The target is a lipoprotein, and the surface covered by the binder combines exposed leucines with acidic side chains, threonine-bearing loops and a stretch of strand. The binder is a helical miniprotein of 67 residues. All structures and binding effects described here come from computation, not measurement.

Target sequence: MRKTWGAIALAAATTLALTACSSDSGTEDTETAGSTEGGVTSLTIGASPTPHAEILEFVQDNLAADAGLDLTIETYDDYVLPNTALSEGDIDANYFQHLPYYTAQVEEQGYDFDHFEGIHIEPYAVYSNTYDDIDAVPDGAKFGITNDPGNQARALDLLAKNDLITLADTGDADPTLLDIEDNPKNFEFIETAPESLVRALDDVDLAIINGNYALEAGLNPVEDSLLIESGEDNPYANFLAVRAEDKDNPALVKLDELLHSDEVKAFIEERWPDGEVLPAF

Starting binder: PDEAAMKAFLEEQMRRLRALMEANEDSDDPELHEQEKEQKRFISDLLRNNPGYRYFFSELFQKYGII

Computed backbone of the complex, before any changes:
């Protein structure tokens, strides 16, 4: 039932009515991101279902109307399509990624994006369907790891900080799996797409999984993980990303202000009270 | 075919690494161990400098049992 009804229905019904009622031929060429009717600006935001869409739904339900905004939230189950949709103009902003992932995507694809400040942190964590203690994991265990460079480097740094591996000195460059020097438990790393890692737990002994996928699957990083990333000094805050031309768009600036409000901070702390999701402001 | 030539080059580098890893399984020769480290560093730099080949690198890692 969730086959983009909101985007298609809103675009077909509202935009055609707008052009018939009040616009002349020149007005559409100068419009900013979103569409405005009756002093309310409609924005379409691409997001991961949890926690990103939940935070946006809180804004829509409690804050958006008083700010002159009406949000349509489109959910994505992967890390590639939200940036494609943003680049192609199918959405006005996305909310799913942190700076290292964003930077790699911009470099690889040549996207002309900009972003706002970090909103929340999801601590990275290791899970297993078989073991409940990292020390109980046998030598040669299969270890599911993401194939994207931003989160792979993040995973390797976490393992090294916890003395499970050592890494070669790569200077300022992000480590890759080839930069592992010592692997005393002889982990067999299995690379896959980040959205596939929860399912990979049926086939591997453990996996390191991004918070949005773990939470969506009913895993609690605080209660269920074998190893969890610290929230302190964490550079992986997720943020709102936009096309570079839209960075100063008043509606998107206002949305970002609402996402950094005391109300959103309180919502995050109340919804995830054990630190499963942390405010980054 | 620049892409085909790059893929052939990357696969050759992966075969060289595999051979060094196998030679070092039964050897304490410090020169062979240093060659393996140097080859790993070289391939890691190739991956960082050629991000468009990232999925091909992953395929080769599995094919040759590198990780």
């Amino acid at each position: 039932m969730r086959k983009t009804w909101g985007a298609i229905a809103l675009a077909a019904a509202t935009t055609l009515a707008l052009t018939a009622c009040s616009s002349d031929s020149g007005t559409e060429d100068t419009e900013t991101a979103g569409s405005t009717e009756g002093g309310v600006t409609s924005l379409t935001i691409g997001a991961s279902p949890t926690p990103h869409a939940e935070i946006l739904e809180f804004v829509q339900d409690n804050l958006a109307a008083d700010a002159g905004l009406d949000l349509t939230i489109e959910t994505y189950d992967d890390y590639v399509l939200p940036n494609t949709a943003l680049s192609e103009g199918d959405i006005d902003a996305n909310y799913f990624q942190h700076l290292p992932y964003y930077t790699a995507q911009v470099e690889e694809q040549g996207y002309d994006f900009d972003h706002f400040e970090g909103i929340h942190i999801e601590p990275y964590a290791v899970y297993s369907n078989t073991y409940d203690d990292i020390d109980a994991v046998p030598d040669g265990a299969k270890f599911g790891i993401t194939n994207d460079p931003g989160n792979q480097a993040r995973a390797l740094d976490l393992l090294a900080k916890n003395d499970l591996i050592t890494l070669a000195d790569t200077g300022d460059a992000d480590p890759t799996l080839l930069d592992i020097e010592d692997n005393p438990k002889n982990f067999e790393f299995i690379e896959t797409a980040p959205e596939s890692l929860v399912r990979a737990l049926d086939d591997v002994d453990l996996a390191i999984i991004n918070g949005n996928y773990a939470l969506e699957a009913g895993l609690n990083p605080v209660e269920d993980s074998l190893l969890i990333e610290s929230g302190e000094d964490n550079p992986y805050a997720n943020f709102l990303a936009v096309r570079a031309e839209d960075k100063d768009n008043p509606a998107l600036v206002k949305l970002d202000e609402l996402l950094h409000s005391d109300e959103v901070k309180a919502f995050i702390e109340e919804r995830w009270p054990d630190g499963e999701v942390l405010p980054a402001f | 075919p620049d892409e085909a030539a790059m893929k052939a080059f990357l696969e050759e580098q992966m075969r060289r690494l595999r051979a060094l890893m196998e030679a070092n399984e039964d050897s304490d020769d410090p020169e062979l161990h240093e060659q393996e480290k140097e080859q790993k560093r070289f391939i890691s730099d190739l991956l960082r400098n050629n991000p468009g080949y990232r999925y091909f690198f992953s395929e080769l890692f599995q094919k040759y049992g590198i990780i």

At the start, the binder's second helix lies along target residues Ala173 to Asp179, while its third helix and tail reach Asn147, Pro149, Leu177, Leu178, Phe189 and Glu191. Each variant is made from, and compared with, the best design so far.

## Variant 1: I67K

Does I67K tend to improve or spoil predicted binding?

Result: It tends to spoil it. Ile67, the binder's last residue, rests against target Leu177, Phe189 and Glu191. With lysine, the binder cannot be placed reliably. A charged side chain probably suits this largely hydrophobic spot poorly, and Ile67 stays.

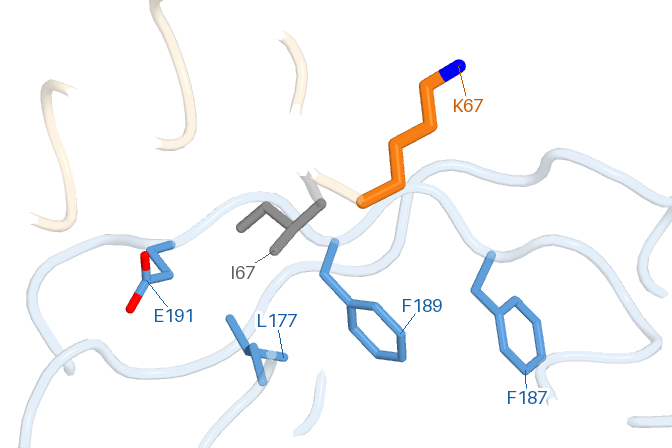
I67K laid onto the earlier pose, with the old side chain gray, the new one orange, and target Leu177, Phe187, Phe189 and Glu191 blue. Throughout, dashed lines are the polar contacts of just the one model drawn; the text goes by what most predictions agree on, which may be fewer bonds.

## Variant 2: I67Q

True or false: I67Q changes predicted binding very little.

Result: False; it deteriorates. Glutamine is uncharged, yet the binder's placement is again uncertain. Its polar amide seems a poor substitute for isoleucine beside target Leu177 and Phe189, and the mutation is dropped.

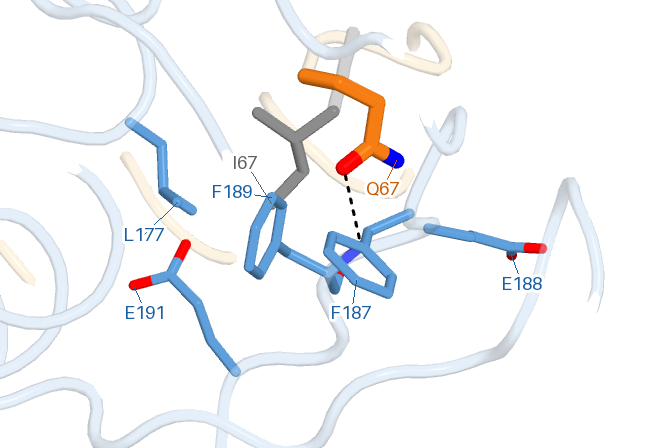
I67Q with target Leu177, Phe187, Glu188, Phe189 and Glu191.

## Variant 3: L17M

What does L17M do to predicted affinity?

Result: It lowers it. Leu17, in the binder's first helix, only grazes target Leu178, and methionine makes no lasting contact. So small a change explains little, though leucine may fit better between the binder's own helices. Leu17 stays.

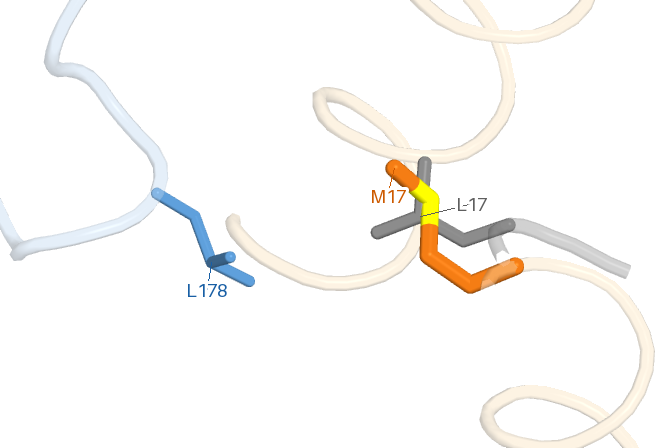
L17M with target Leu178.

## Variant 4: R54K

Is R54K expected to bind more poorly than the best design so far?

Result: Yes. Arg54, in the binder's third helix, hydrogen-bonds to the backbone of target Asn147 and leans on Asp148 and Pro149. Lysine trades these contacts for a salt bridge with Glu108. Arginine's broad, flat tip may offer something that charge alone does not, and it is retained.

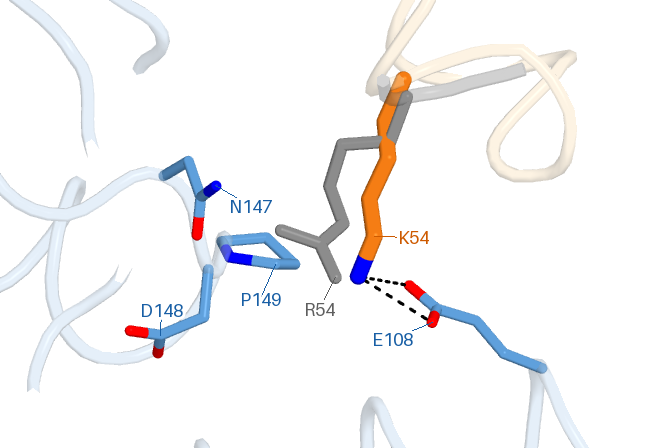
R54K with target Glu108, Asn147, Asp148 and Pro149.

## Variant 5: R48Y

Does R48Y help or harm modelled binding?

Result: It harms it greatly. Arg48, in the binder's second helix, touches target Ala173, hydrogen-bonds to the Asp174 backbone and forms a salt bridge with Asp179. Tyrosine has no positive charge to offer this acidic loop, which may be why no dependable pose emerges. Arg48 stays.

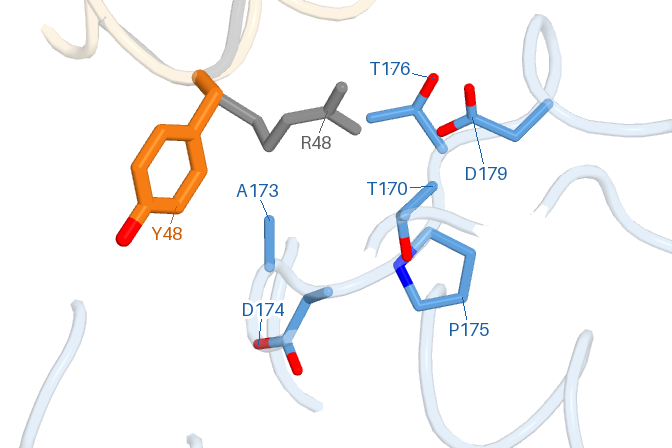
R48Y laid onto the earlier pose, with target Thr170, Ala173, Asp174, Pro175, Thr176 and Asp179.

## Variant 6: I66V/I67V

True or false: I66V/I67V makes little difference to computed binding.

Result: False; it improves greatly, and both mutations carry forward. In the binder's tail, residue 66 brushes target Leu178 before and after. Residue 67 keeps Leu177 but exchanges Phe189 and Glu191 for Leu178. Shorter hydrophobic side chains may settle better against the leucine pair, although neither mutation can be credited separately.

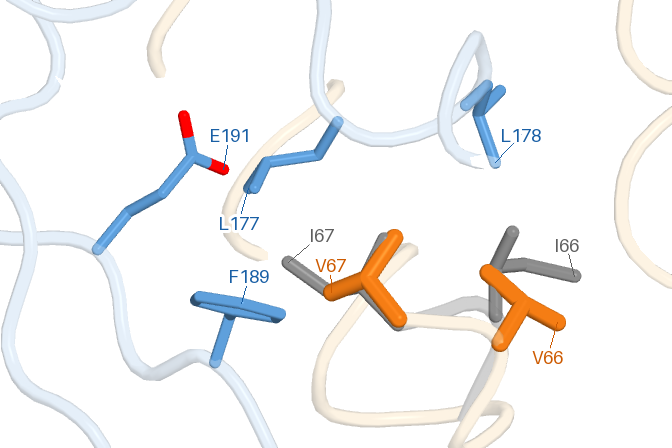
I66V/I67V with target Leu177, Leu178, Phe189 and Glu191.

## Variant 7: F61Y

How does F61Y affect predicted affinity?

Result: It raises it, and Tyr61 carries forward. In the binder's third helix, Phe61 lies against target Leu178 and Glu191. Tyrosine keeps both and also reaches Leu177. A ring with a polar tip plausibly suits this boundary between leucines and an acid, though no new hydrogen bond appears.

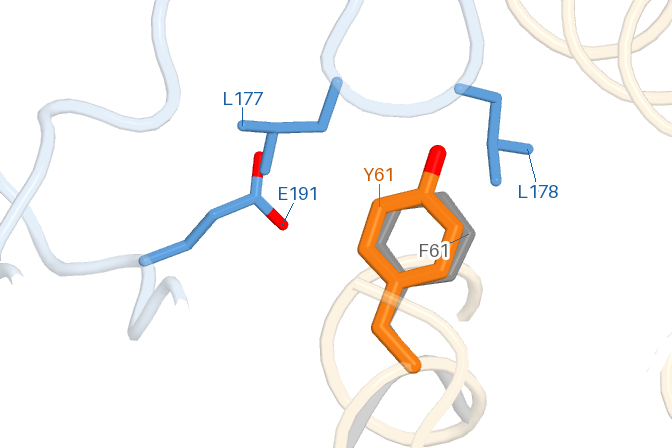
F61Y with target Leu177, Leu178 and Glu191.

## Variant 8: V67S

Is V67S predicted to bind less well than the best design so far?

Result: Yes, much less well. Binder Val67 sits against target Leu177 and Leu178, whereas serine only skims Leu177. Binder Phe57 gains contact with Leu178, but Leu47, Arg54 and Tyr61 lose theirs with Thr176, Glu108 and Leu178, respectively. Smallness without hydrophobic surface seems insufficient, so Val67 stays.

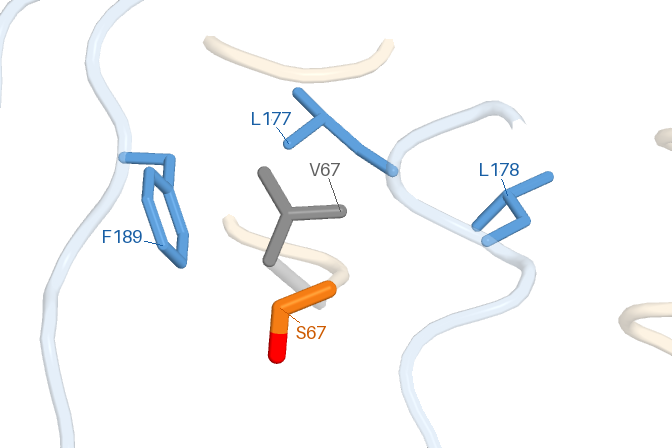
V67S with target Leu177, Leu178 and Phe189.

## Variant 9: K40R/S58A

Does K40R/S58A tend to improve or spoil predicted binding?

Result: It spoils it severely, and neither mutation is kept. In the binder's second helix, residue 40 touches target Leu178 as either lysine or arginine. In the third, Ala58 still touches Glu191 but lacks serine's hydrogen bond to it. That loss is a likely cause, though the pair does not isolate it.

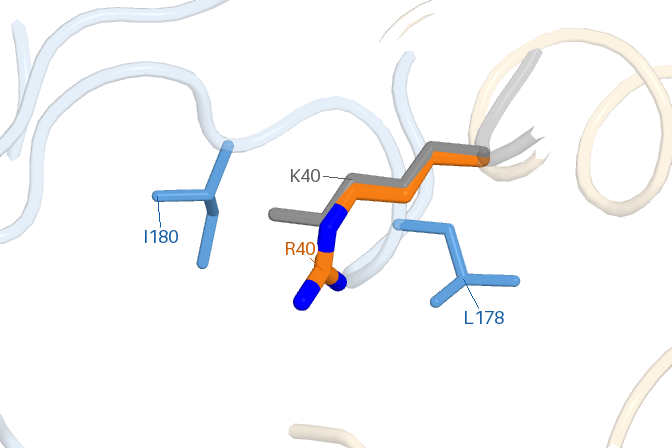
K40R with target Leu178 and Ile180.

## Variant 10: E22D

True or false: E22D barely alters modelled binding.

Result: True. Neither acid at this position in the binder's first helix makes sustained contact with the target, so shortening it plausibly matters little. Glu22 stays.

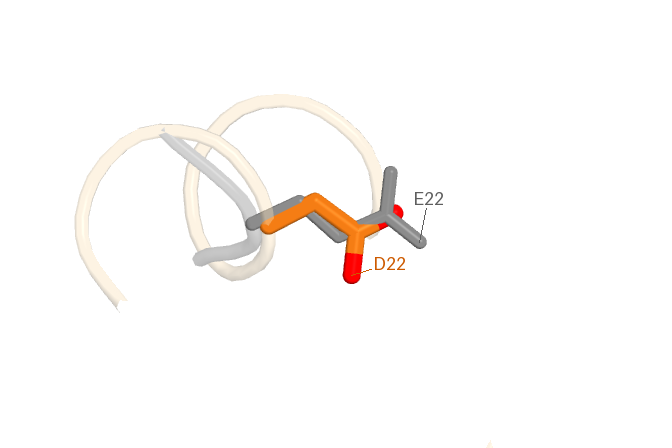
E22D, with no target residue near enough to be drawn.

## Variant 11: V67M

What does V67M do to computed affinity?

Result: It lowers it sharply. Methionine keeps target Leu177 but reaches Phe189 in place of Leu178, rather as the original isoleucine did. Hydrophobicity alone appears not to be enough, and the compact, branched Val67 remains.

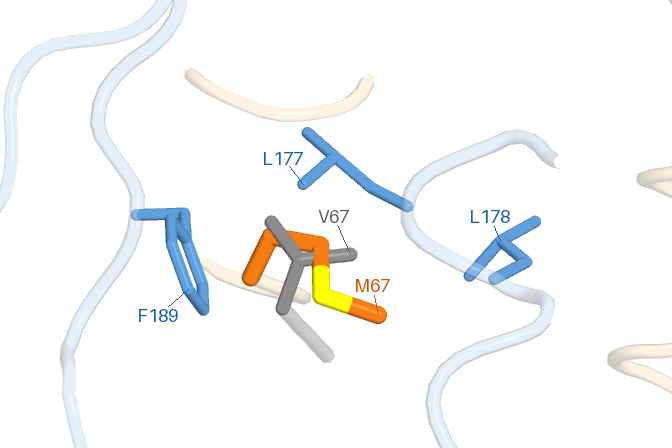
V67M with target Leu177, Leu178 and Phe189.

## Variant 12: R48Q/Y61L

Is R48Q/Y61L expected to bind more weakly than the best design so far?

Result: Yes, far more weakly, and both mutations are dropped. Binder Gln48 keeps target Ala173 but loses the bonds to Asp174 and Asp179, while Leu61 keeps both leucines but loses Glu191. Elsewhere, binder Phe57 gains Leu178, Ser44 and Leu47 leave Thr176, and Arg54 loses its salt bridge with Glu108. Removing Arg48's charge may hurt, as with R48Y, but either mutation could be responsible.

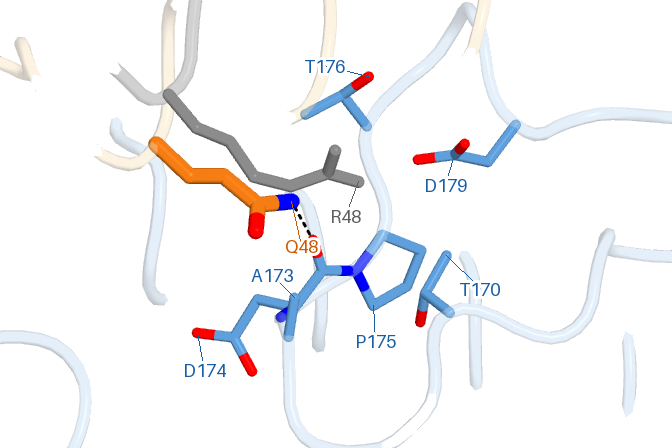
R48Q with target Thr170, Ala173, Asp174, Pro175, Thr176 and Asp179.

## Variant 13: L17F

Does L17F help or harm predicted binding?

Result: It harms it greatly, so Leu17 stays. Both side chains only graze target Leu178. Binder Lys40 gains a hydrogen bond to the target's Ile180 backbone, while Tyr61 loses Leu177. As with methionine, the effect may be indirect, through the fit between the binder's helices.

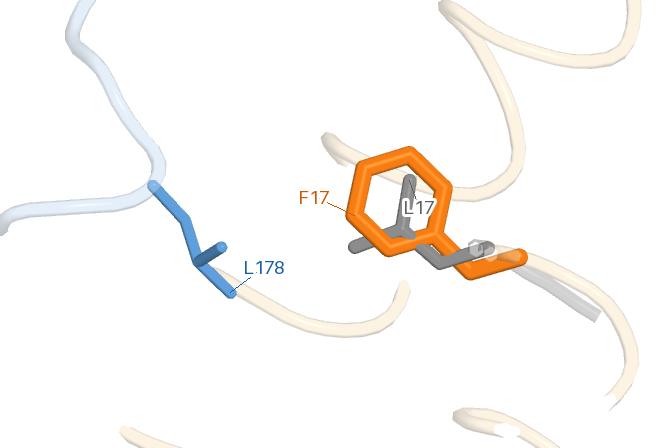
L17F with target Leu178.

## Variant 14: R54W

True or false: R54W leaves computed binding nearly unchanged.

Result: False; it deteriorates greatly. In the best design so far, binder Arg54 forms a salt bridge with target Glu108. Tryptophan instead hydrogen-bonds to the Asn147 backbone and spreads over Asp148, Pro149, Gln152 and Thr176. Binder Arg48 gains Thr170, but Lys40, Pro51 and Ser58 lose packing against Leu178, Glu108 and Glu191, respectively. The bulky ring may shift the binder at the expense of other contacts, and Arg54 stays.

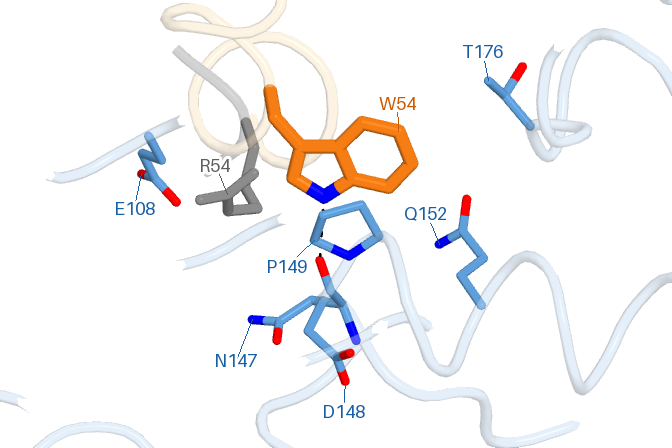
R54W with target Glu108, Asn147, Asp148, Pro149, Gln152 and Thr176.

## Variant 15: Y55F

How does Y55F affect modelled affinity?

Result: It leaves it about the same. Either ring, in the binder's third helix, makes only glancing contact with target Asn147, so the hydroxyl seems to contribute little. Tyr55 stays.

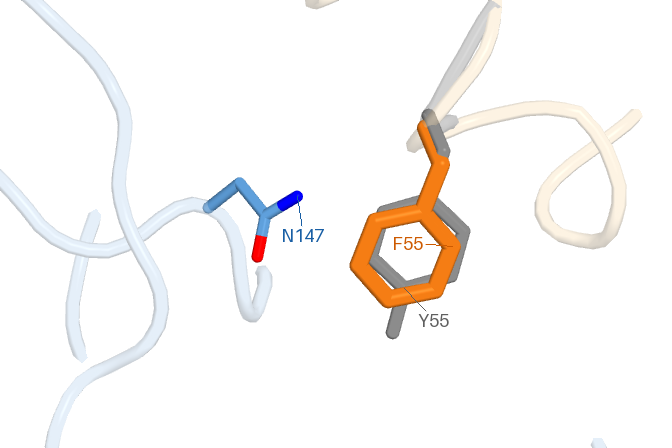
Y55F with target Asn147.

## Variant 16: I43P/R54K

Is I43P/R54K predicted to bind more poorly than the best design so far?

Result: Yes, much more poorly, and neither mutation is kept. Binder Ile43 presses against target Leu178, which proline hardly reaches, while Lys54 preserves the Glu108 salt bridge. Binder Lys40 gains the Ile180 backbone bond and Ser44 gains Leu178, which Val67 loses. Proline probably distorts the second helix, but R54K was unfavorable alone and may share the blame.

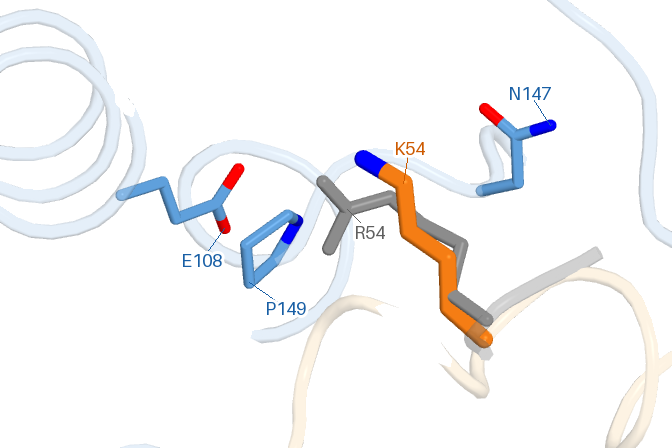
R54K with target Glu108, Asn147 and Pro149.

## Variant 17: I43L

Does I43L tend to improve or spoil predicted binding?

Result: It tends to improve it, and Leu43 is kept. Leucine touches target Leu178 more lightly than isoleucine does. Binder Lys40 gains the Ile180 backbone bond and Phe57 gains Leu178, while Ser58 loses packing against Glu191 and Val67 against Leu178. Both gains also occur in poorer variants, so the contacts do not explain the result. Leucine's greater preference for helices may contribute.

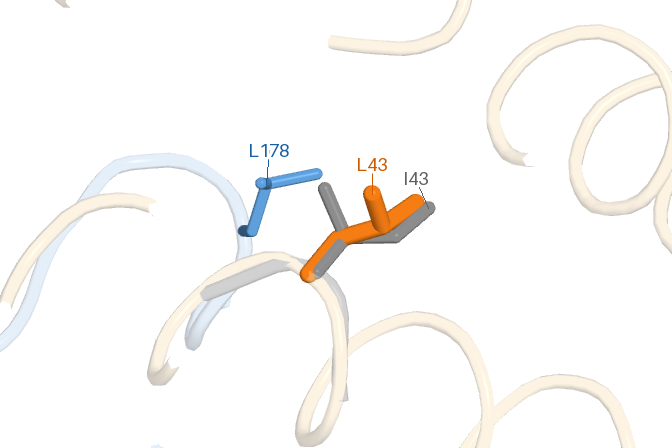
I43L with target Leu178, the old binder laid onto the new pose.

## What the target wants

The best design overall carries I43L/F61Y/I66V/I67V. It is predicted to bind far better than the starting design, with a confidently modelled interface.

Final binder: PDEAAMKAFLEEQMRRLRALMEANEDSDDPELHEQEKEQKRFLSDLLRNNPGYRYFFSELYQKYGVV

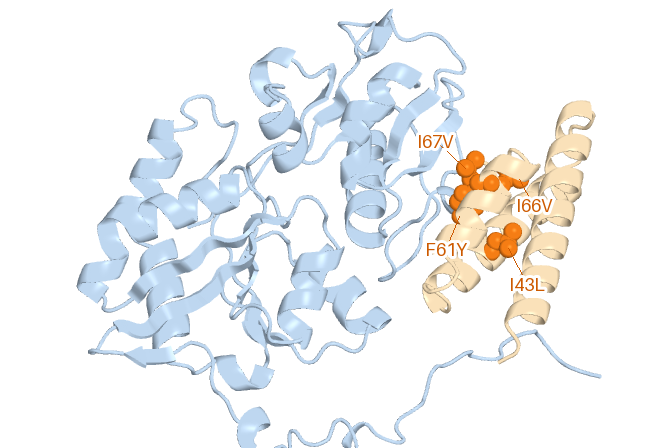
The final complex, with the target pale blue, the binder pale orange and side chains that differ from the start as orange spheres.

The predictions favor covering target Leu177 and Leu178 with well-fitted hydrophobic side chains: binder Phe57, Tyr61 and a compact Val67, accompanied by Val66 and the helix-friendly Leu43. Around that patch, they favor polar partners for the target's acids. Binder Arg48 pairs with Asp179 and the Asp174 backbone, Arg54 with Glu108, and Ser58 with Glu191. Binder Ser44 hydrogen-bonds to Thr176 and Asp179 beside Leu47, though neither binder position is varied.

The predictions disfavor polar or long side chains at binder position 67, the tested replacements for either arginine, and methionine or phenylalanine at 17. Proline at 43 and alanine at 58 are suspect, but appear only in double mutants. Positions 22 and 55 tolerate the conservative changes tried. On this surface, a side chain's shape and chemistry appear to matter more than how many target residues it touches.